# Reading the interface between a minibinder and a DUF3427 protein

The target is a DUF3427 domain-containing protein from Micrococcaceae, possibly a single domain of it. Its binding site consists of strands and neighboring loops.

Target sequence: MVNGVVPFDPTNTTALLVTLEKSEKHFSPATMYKDYAISTDEFAWDSQSATTPESPTGQLFQHHEERGRRIVLFARQHRENALGPEPYMCLGTVKYISHEGSKPMHIRWSLDRPMPASMFQIAKIAS

The starting binder has 64 residues in three helices: MSKKELKELSKEAYDTFIAIADGEKDYEKLKRKLRRLIRKLEKVKKSNKTFKYYLIIFKYLLEQ

Predicted structure:
Amino acid sequence: MVNGVVPFDPTNTTALLVTLEKSEKHFSPATMYKDYAISTDEFAWDSQSATTPESPTGQLFQHHEERGRRIVLFARQHRENALGPEPYMCLGTVKYISHEGSKPMHIRWSLDRPMPASMFQIAKIAS
Amino acid sequence: MSKKELKELSKEAYDTFIAIADGEKDYEKLKRKLRRLIRKLEKVKKSNKTFKYYLIIFKYLLEQ
Repeated sequence: MVNGVVPFDPTNTTALLVTLEKSEKHFSPATMYKDYAISTDEFAWDSQSATTPESPTGQLFQHHEERGRRIVLFARQHRENALGPEPYMCLGTVKYISHEGSKPMHIRWSLDRPMPASMFQIAKIAS
Repeated sequence: MSKKELKELSKEAYDTFIAIADGEKDYEKLKRKLRRLIRKLEKVKKSNKTFKYYLIIFKYLLEQ
């Protein structure tokens, strides 16, 4: 539901922040296939709704490797826990594979290191 | 460290992270704050997994 894109230019890094739990109120075909693990090393992710492939952000996603921009995926199951907002687990650096669409872009990312199996079970779409 | 102090640290870490996500542009202020938070989180990282995750995120953002 809430996607965060956190650029930190001093280290040429962008963090992608994903909350995996979908609200039952917002469960629909349109949200069912959003922000999920395709496999232990491939992740489907929607950009923010304003992002187009032609925008500076969209271009950065597509060309981050050649620009030396590090993209790091962080995921959490829930928005909050007993201590307040639930922290993210770092799933490591990712590389752009492809996209479809605009506003938002539906991007496929490859993970440089496979995610832990427990995270994959949380992030995959139930078969 | 007390339960109250741990909650306050967790809130401070989250608020800093959100400020970055909302596009805070004072990078020198952010860098100083991130270094301070990293020092605090290092001292208590064994307290729970939550602090280890913040530590990882902040170190990536500073490239440490």

All effects on binding described here, like the structures themselves, are computed predictions and not laboratory measurements. Each variant is made from and compared with the parent sequence, the best design up to that point.

## Helix 3 and the neighboring helices

Q: Would the Y54N, L62H variant bind the target more weakly than the parent sequence, or more strongly?

A: More weakly, the prediction suggests. In the parent, binder Tyr54 rests on target Pro87 and binder Leu62 on target Phe8. Polar replacements may suit these nonpolar partners poorly, but the variant cannot be placed reliably, so its contacts are unknown.

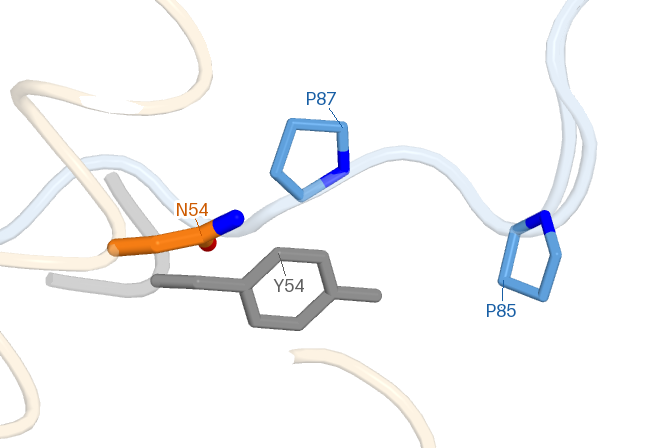
Y54N near target Pro85 and Pro87, with the old side chain gray, the new one orange and target residues blue. Dashes in these pictures mark polar contacts in a single prediction; some don't hold up in repeat predictions, and the text doesn't count them.

Q: What do Y60F and L61R do to the strength of the complex?

A: They are predicted to weaken it. Binder Tyr60 lies against target Val72, Phe74 and Cys90, and binder Leu61 against target Phe8. The variant's position is uncertain. Putting a charge beside that phenylalanine may cost more than removing a hydroxyl.

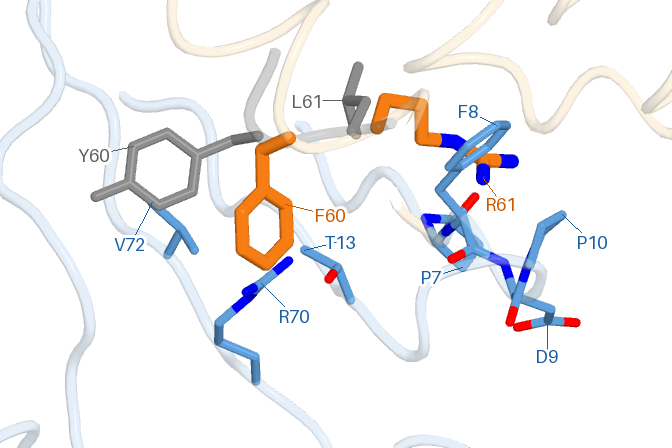
Y60F and L61R, overlaid on the parent's pose, near target Phe8, Arg70 and Val72.

Q: Do K31I and I56D reduce the binder's affinity for the target?

A: No, predicted affinity rises greatly. Binder Lys31 only grazes target Phe8, whereas Ile31 settles against target Pro10, a plausible nonpolar match. Binder Asp56 loses most of isoleucine's contact with target Cys90, while binder Tyr60 gains target Gly92. Neither replacement can be credited alone, and both are carried forward.

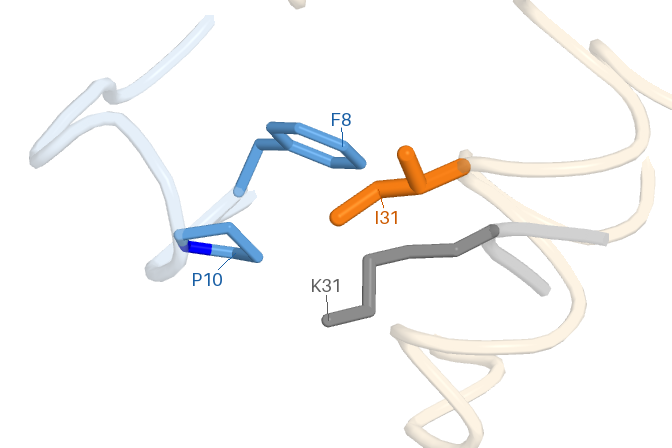
K31I beside target Phe8 and Pro10.

Q: Would the Y27D, Y53I variant bind more weakly than the parent sequence, or more strongly?

A: Far more weakly, as modelled, and with no dependable placement. Binder Tyr27 covers target Phe8, Asp9 and Pro10, and binder Tyr53 covers target Pro87, Tyr88 and Met89. Losing both rings probably removes much buried surface, and the new aspartate may repel target Asp9.

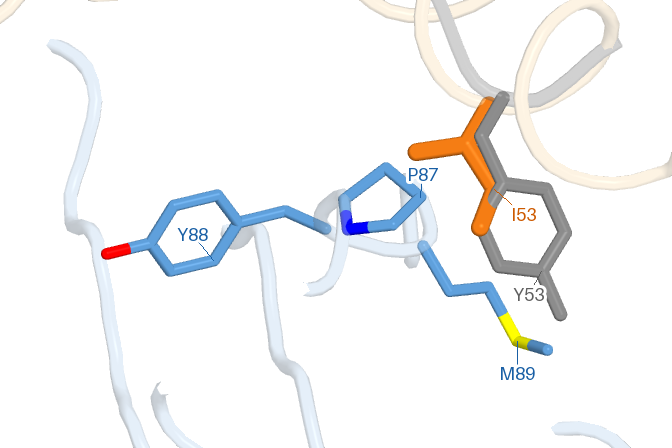
Y53I, overlaid on the parent's pose, near target Pro87, Tyr88 and Met89.

Q: What do S10G and Y53F do to the strength of the complex?

A: They strengthen it greatly in the prediction. Binder position 10 has no steady target contact before or after. Without its hydroxyl, the binder's ring at 53 keeps target Tyr88 and trades target Pro87 and Met89 for Phe74, while binder Ile57 gains target Ala15. A less polar ring may sit better on the hydrophobic strands, although an indirect effect of the glycine remains possible. Both replacements join the parent sequence.

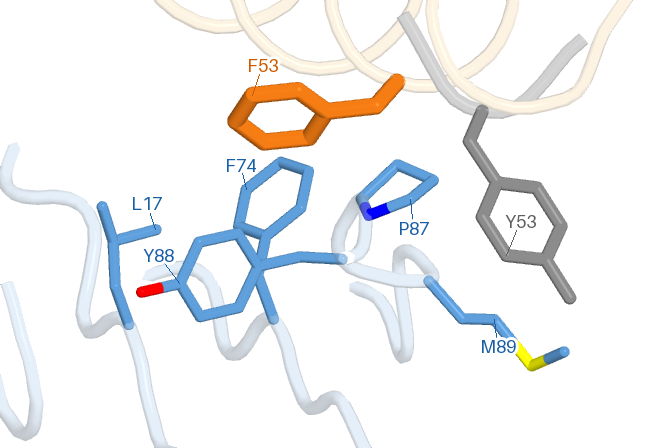
Y53F among target Leu17, Phe74, Pro87, Tyr88 and Met89.

## Around target Phe74, Cys90 and the Pro87 loop

Q: Do I20V and F53I reduce the binder's affinity?

A: Yes, computed affinity falls sharply. Binder Val20 keeps isoleucine's contact with target Phe8, but binder Ile53 meets target Pro87 and Tyr88 and misses Phe74. The branched side chain may lack the reach of a ring.

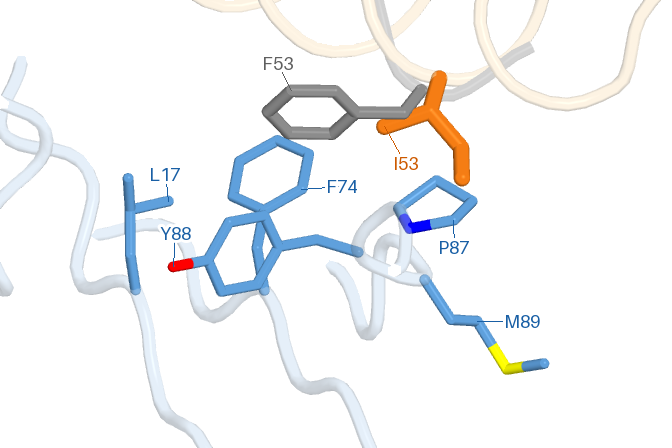
F53I near target Phe74, Pro87 and Tyr88.

Q: Would the D56F, L62Y variant bind more weakly or more strongly?

A: Weaker binding is expected. Binder Phe56 touches target Phe74 and Cys90, as Asp56 does in this parent, so the ring finds no new partner. Binder Leu62 brushes target Phe8 and Thr11, and Tyr62 only the latter. Binder Glu63 loses its packing against target Thr11 and Arg70, which may outweigh a new backbone hydrogen bond to that arginine.

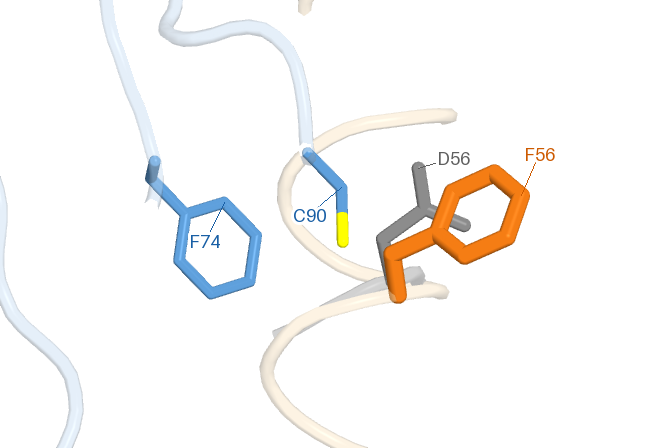
D56F beside target Phe74 and Cys90.

Q: What do F53H and D56E do to the strength of the complex?

A: They weaken the modelled complex severely. Binder His53 leaves target Phe74 and Tyr88 for Met89, and binder Glu56 keeps target Cys90 but loses Phe74. Histidine's polar ring is probably a poor substitute on this hydrophobic patch.

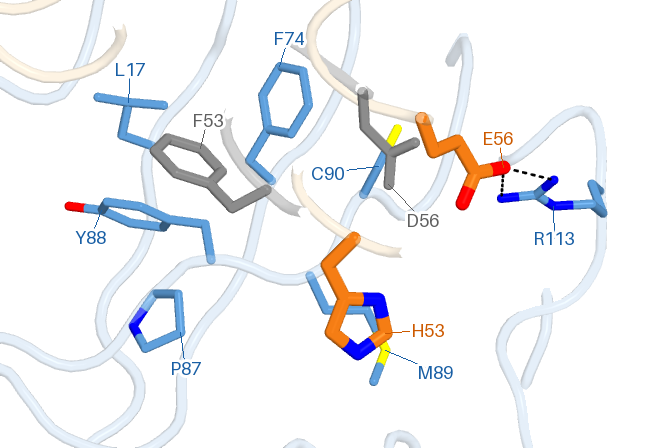
F53H and D56E near target Phe74, Tyr88, Met89 and Cys90.

Q: Do L30W and T50M reduce the binder's affinity?

A: No, predicted affinity seems steady. Binder Trp30 only skims target Phe8, as leucine does. Binder Met50 lies against target Pro85 and Pro87, where threonine just brushes Pro87. The added contact brings no evident gain, and the parent sequence stays.

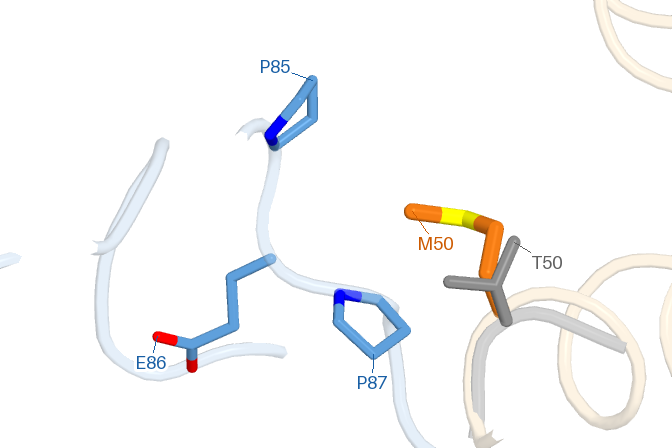
T50M beside target Pro85, Glu86 and Pro87.

Q: Would the Y27L, Y60W variant bind more weakly or more strongly?

A: Much more weakly, by prediction, with no trustworthy binding arrangement. Binder Tyr27 normally meets target Phe8 and Pro10, and binder Tyr60 meets target Val72 and Cys90. Leucine may cover too little of the first patch, or tryptophan may crowd the second.

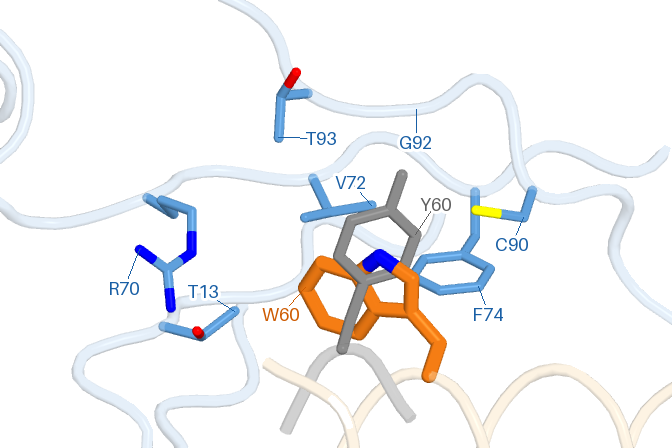
Y60W near target Arg70, Val72, Phe74 and Cys90.

Q: What do F53K and D56I do to the strength of the complex?

A: They are expected to weaken it greatly. Binder Lys53 touches target Pro87 in place of Phe74 and Tyr88, and binder Ile56 retains only target Cys90. A charged side chain probably cannot take over phenylalanine's place between the target's rings.

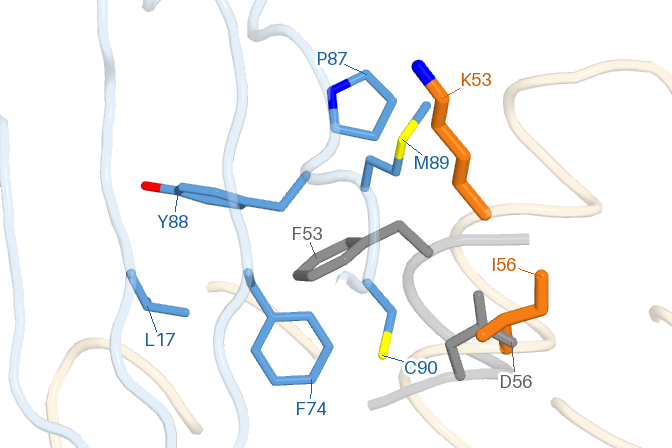
F53K and D56I near target Phe74, Pro87, Tyr88 and Cys90.

## Across the strands to target Phe8 and Thr11

Q: Do Y60Q and L61E reduce the binder's affinity?

A: Yes, modelled affinity drops steeply, and the variant's contacts cannot be read with confidence. Binder Tyr60 and Leu61 cover nonpolar surface and form backbone hydrogen bonds to target Arg70 and Thr11, respectively. Such bonds need no particular side chain, so the likelier problem is polarity beside target Val72 and Phe8.

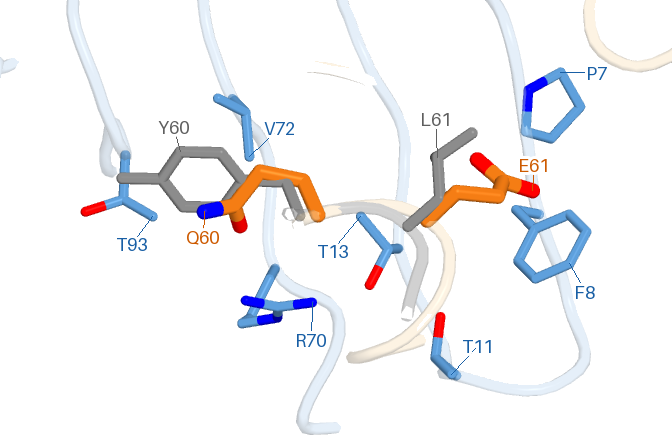
Y60Q and L61E, overlaid on the parent's pose, near target Phe8, Thr11, Arg70 and Val72.

Q: Would the L30Y, F53L variant bind more weakly or more strongly?

A: Far weaker binding is predicted, without a reliable placement. Binder Leu30 hardly reaches target Phe8, while binder Phe53 engages target Phe74 and Tyr88. Hydrophobicity alone may be insufficient at 53, although the new tyrosine could also interfere.

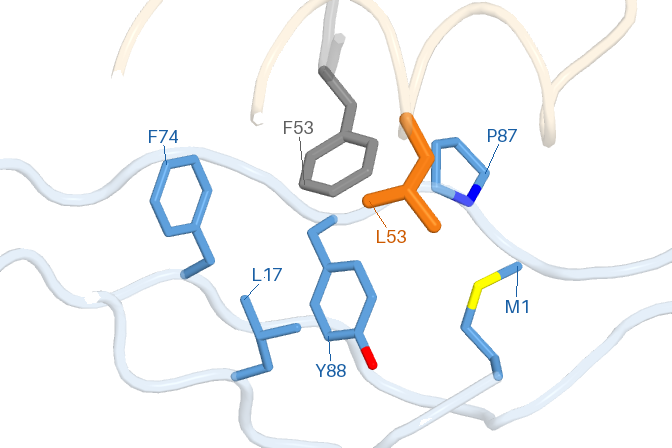
F53L near target Leu17, Phe74, Pro87 and Tyr88.

Q: What do T50W and E63Q do to the strength of the complex?

A: Nothing notable, as computed. Binder Trp50 goes well beyond threonine's light touch, spanning target Pro85, Glu86 and Pro87 and hydrogen bonding to the Pro85 backbone. Binder Gln63 keeps glutamate's contacts with target Thr11 and Arg70 and adds a hydrogen bond to the Thr11 backbone. These bonds may merely replace bonds to water. Neither replacement is kept.

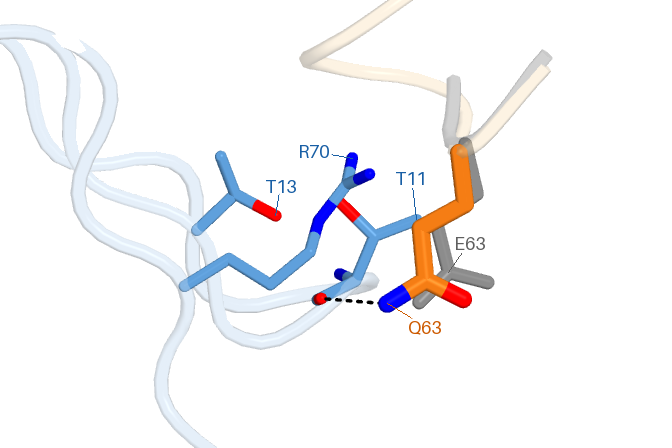
E63Q beside target Thr11, Thr13 and Arg70.

Q: Do I57F and Y60A reduce the binder's affinity?

A: No, predicted affinity increases. Binder Phe57 keeps isoleucine's partners, target Ala15 and Phe74, and also reaches target Leu17. Binder Ala60 preserves the backbone hydrogen bond to target Arg70 and the contact with Val72, exchanging target Cys90 for Phe74. Shrinking one side chain may make room for a ring one helical turn away. Both replacements enter the parent sequence.

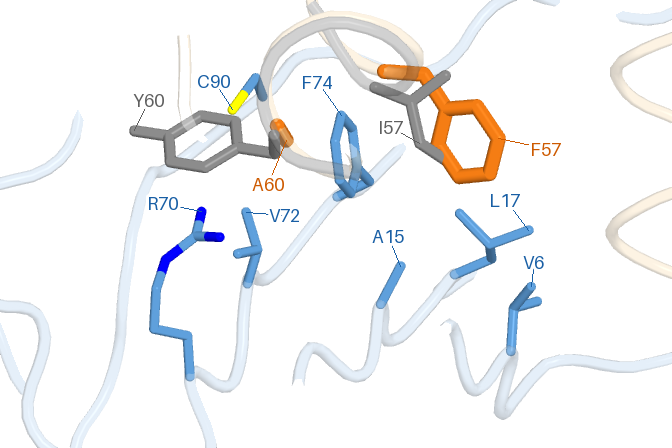
I57F and Y60A among target Ala15, Leu17, Arg70, Val72 and Phe74.

Q: Would the A21L, Y27K variant bind more weakly or more strongly?

A: Much weaker binding is expected, and where the variant sits is unclear. Binder Ala21 lightly touches target Met1 and Val6, and binder Tyr27 spans target Phe8, Asp9 and Pro10. Lysine probably cannot replace the ring's flat surface, even with an aspartate nearby, and leucine may add crowding.

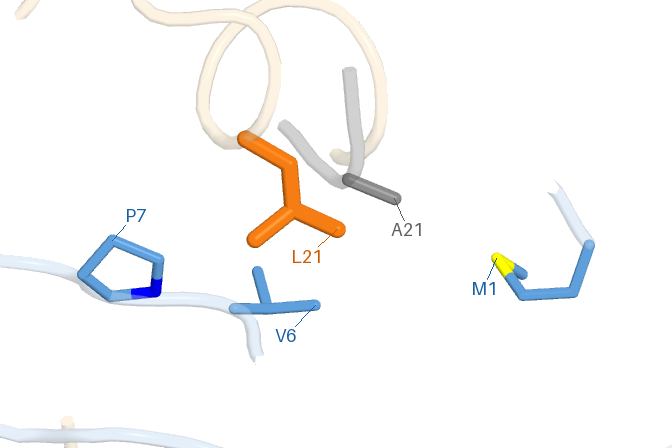
A21L, overlaid on the parent's pose, near target Met1, Val6 and Pro7.

Q: What do I20V and L62F do to the strength of the complex?

A: They weaken it in the prediction. Binder position 20 makes only glancing contact either way. Binder Leu62 rests on target Phe8, but Phe62 merely brushes target Thr11 and Arg70, and binder Ile31 loses target Phe8 and Pro10. The fit along this stretch appears to loosen.

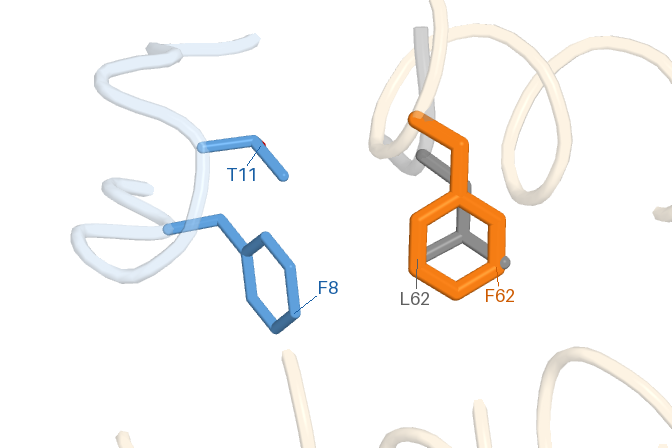
L62F near target Phe8 and Thr11.

Q: Do D56I and F57I reduce the binder's affinity?

A: Yes, restoring these starting residues greatly lowers computed affinity. Binder Ile56 adds target Phe74 to its Cys90 contact, but binder Ile57 loses target Ala15 and Leu17, keeping only Phe74. With alanine at binder position 60, removing the ring may leave the strands poorly covered.

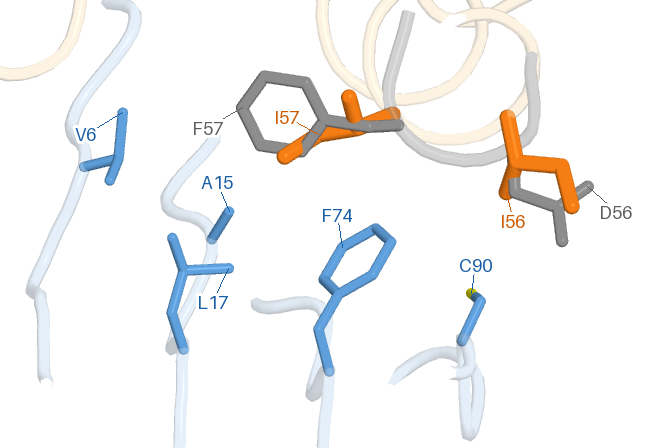
D56I and F57I near target Ala15, Leu17, Phe74 and Cys90.

## The whole interface

The best design carries S10G, K31I, Y53F, I56D, I57F and Y60A. It is predicted to bind far better than the starting binder, with a confidently modelled interface.

Final sequence: MSKKELKELGKEAYDTFIAIADGEKDYEKLIRKLRRLIRKLEKVKKSNKTFKFYLDFFKALLEQ

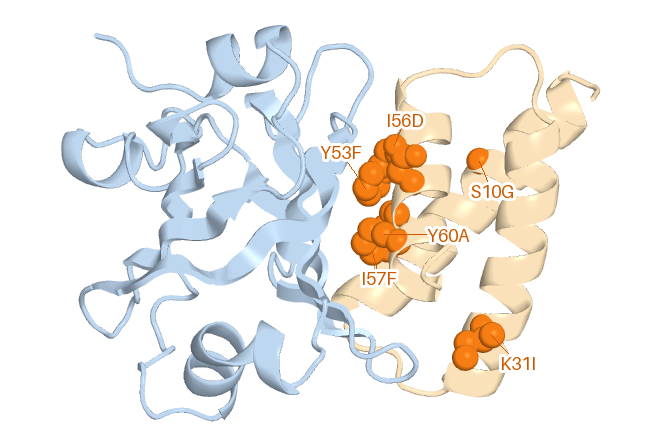
The final complex, with the target pale blue, the binder pale orange and side chains that differ from the start as orange spheres.

Because replacements always come in pairs, preferences at single positions are inferences. On helix 3, the predictions favor binder Phe53 against target Phe74, Pro87 and Tyr88, and binder Phe57 against target Ala15, Leu17 and Phe74, accompanied by a small Ala60 on the binder. They also favor designs with aspartate at binder position 56, which the contacts do not explain.

Around target Phe8 and Pro10, the favored binder offers aromatic Tyr27 and aliphatic Ile31, Leu61 and Leu62, supported by Leu30 and Leu34. Backbone hydrogen bonds from binder positions 60 and 61 reach target Arg70 and Thr11. Binder Glu63 forms a salt bridge with target Arg70, though glutamine appears tolerated in an earlier parent.

The predictions disfavor binders with aliphatic side chains, histidine or lysine at 53, no ring at 27, a charge at 61, a ring at 62 or valine at 20. Extra bulk at binder position 50 adds loop contact without predicted benefit, so the favored approach is a close nonpolar fit over the target's strands and around its Phe8.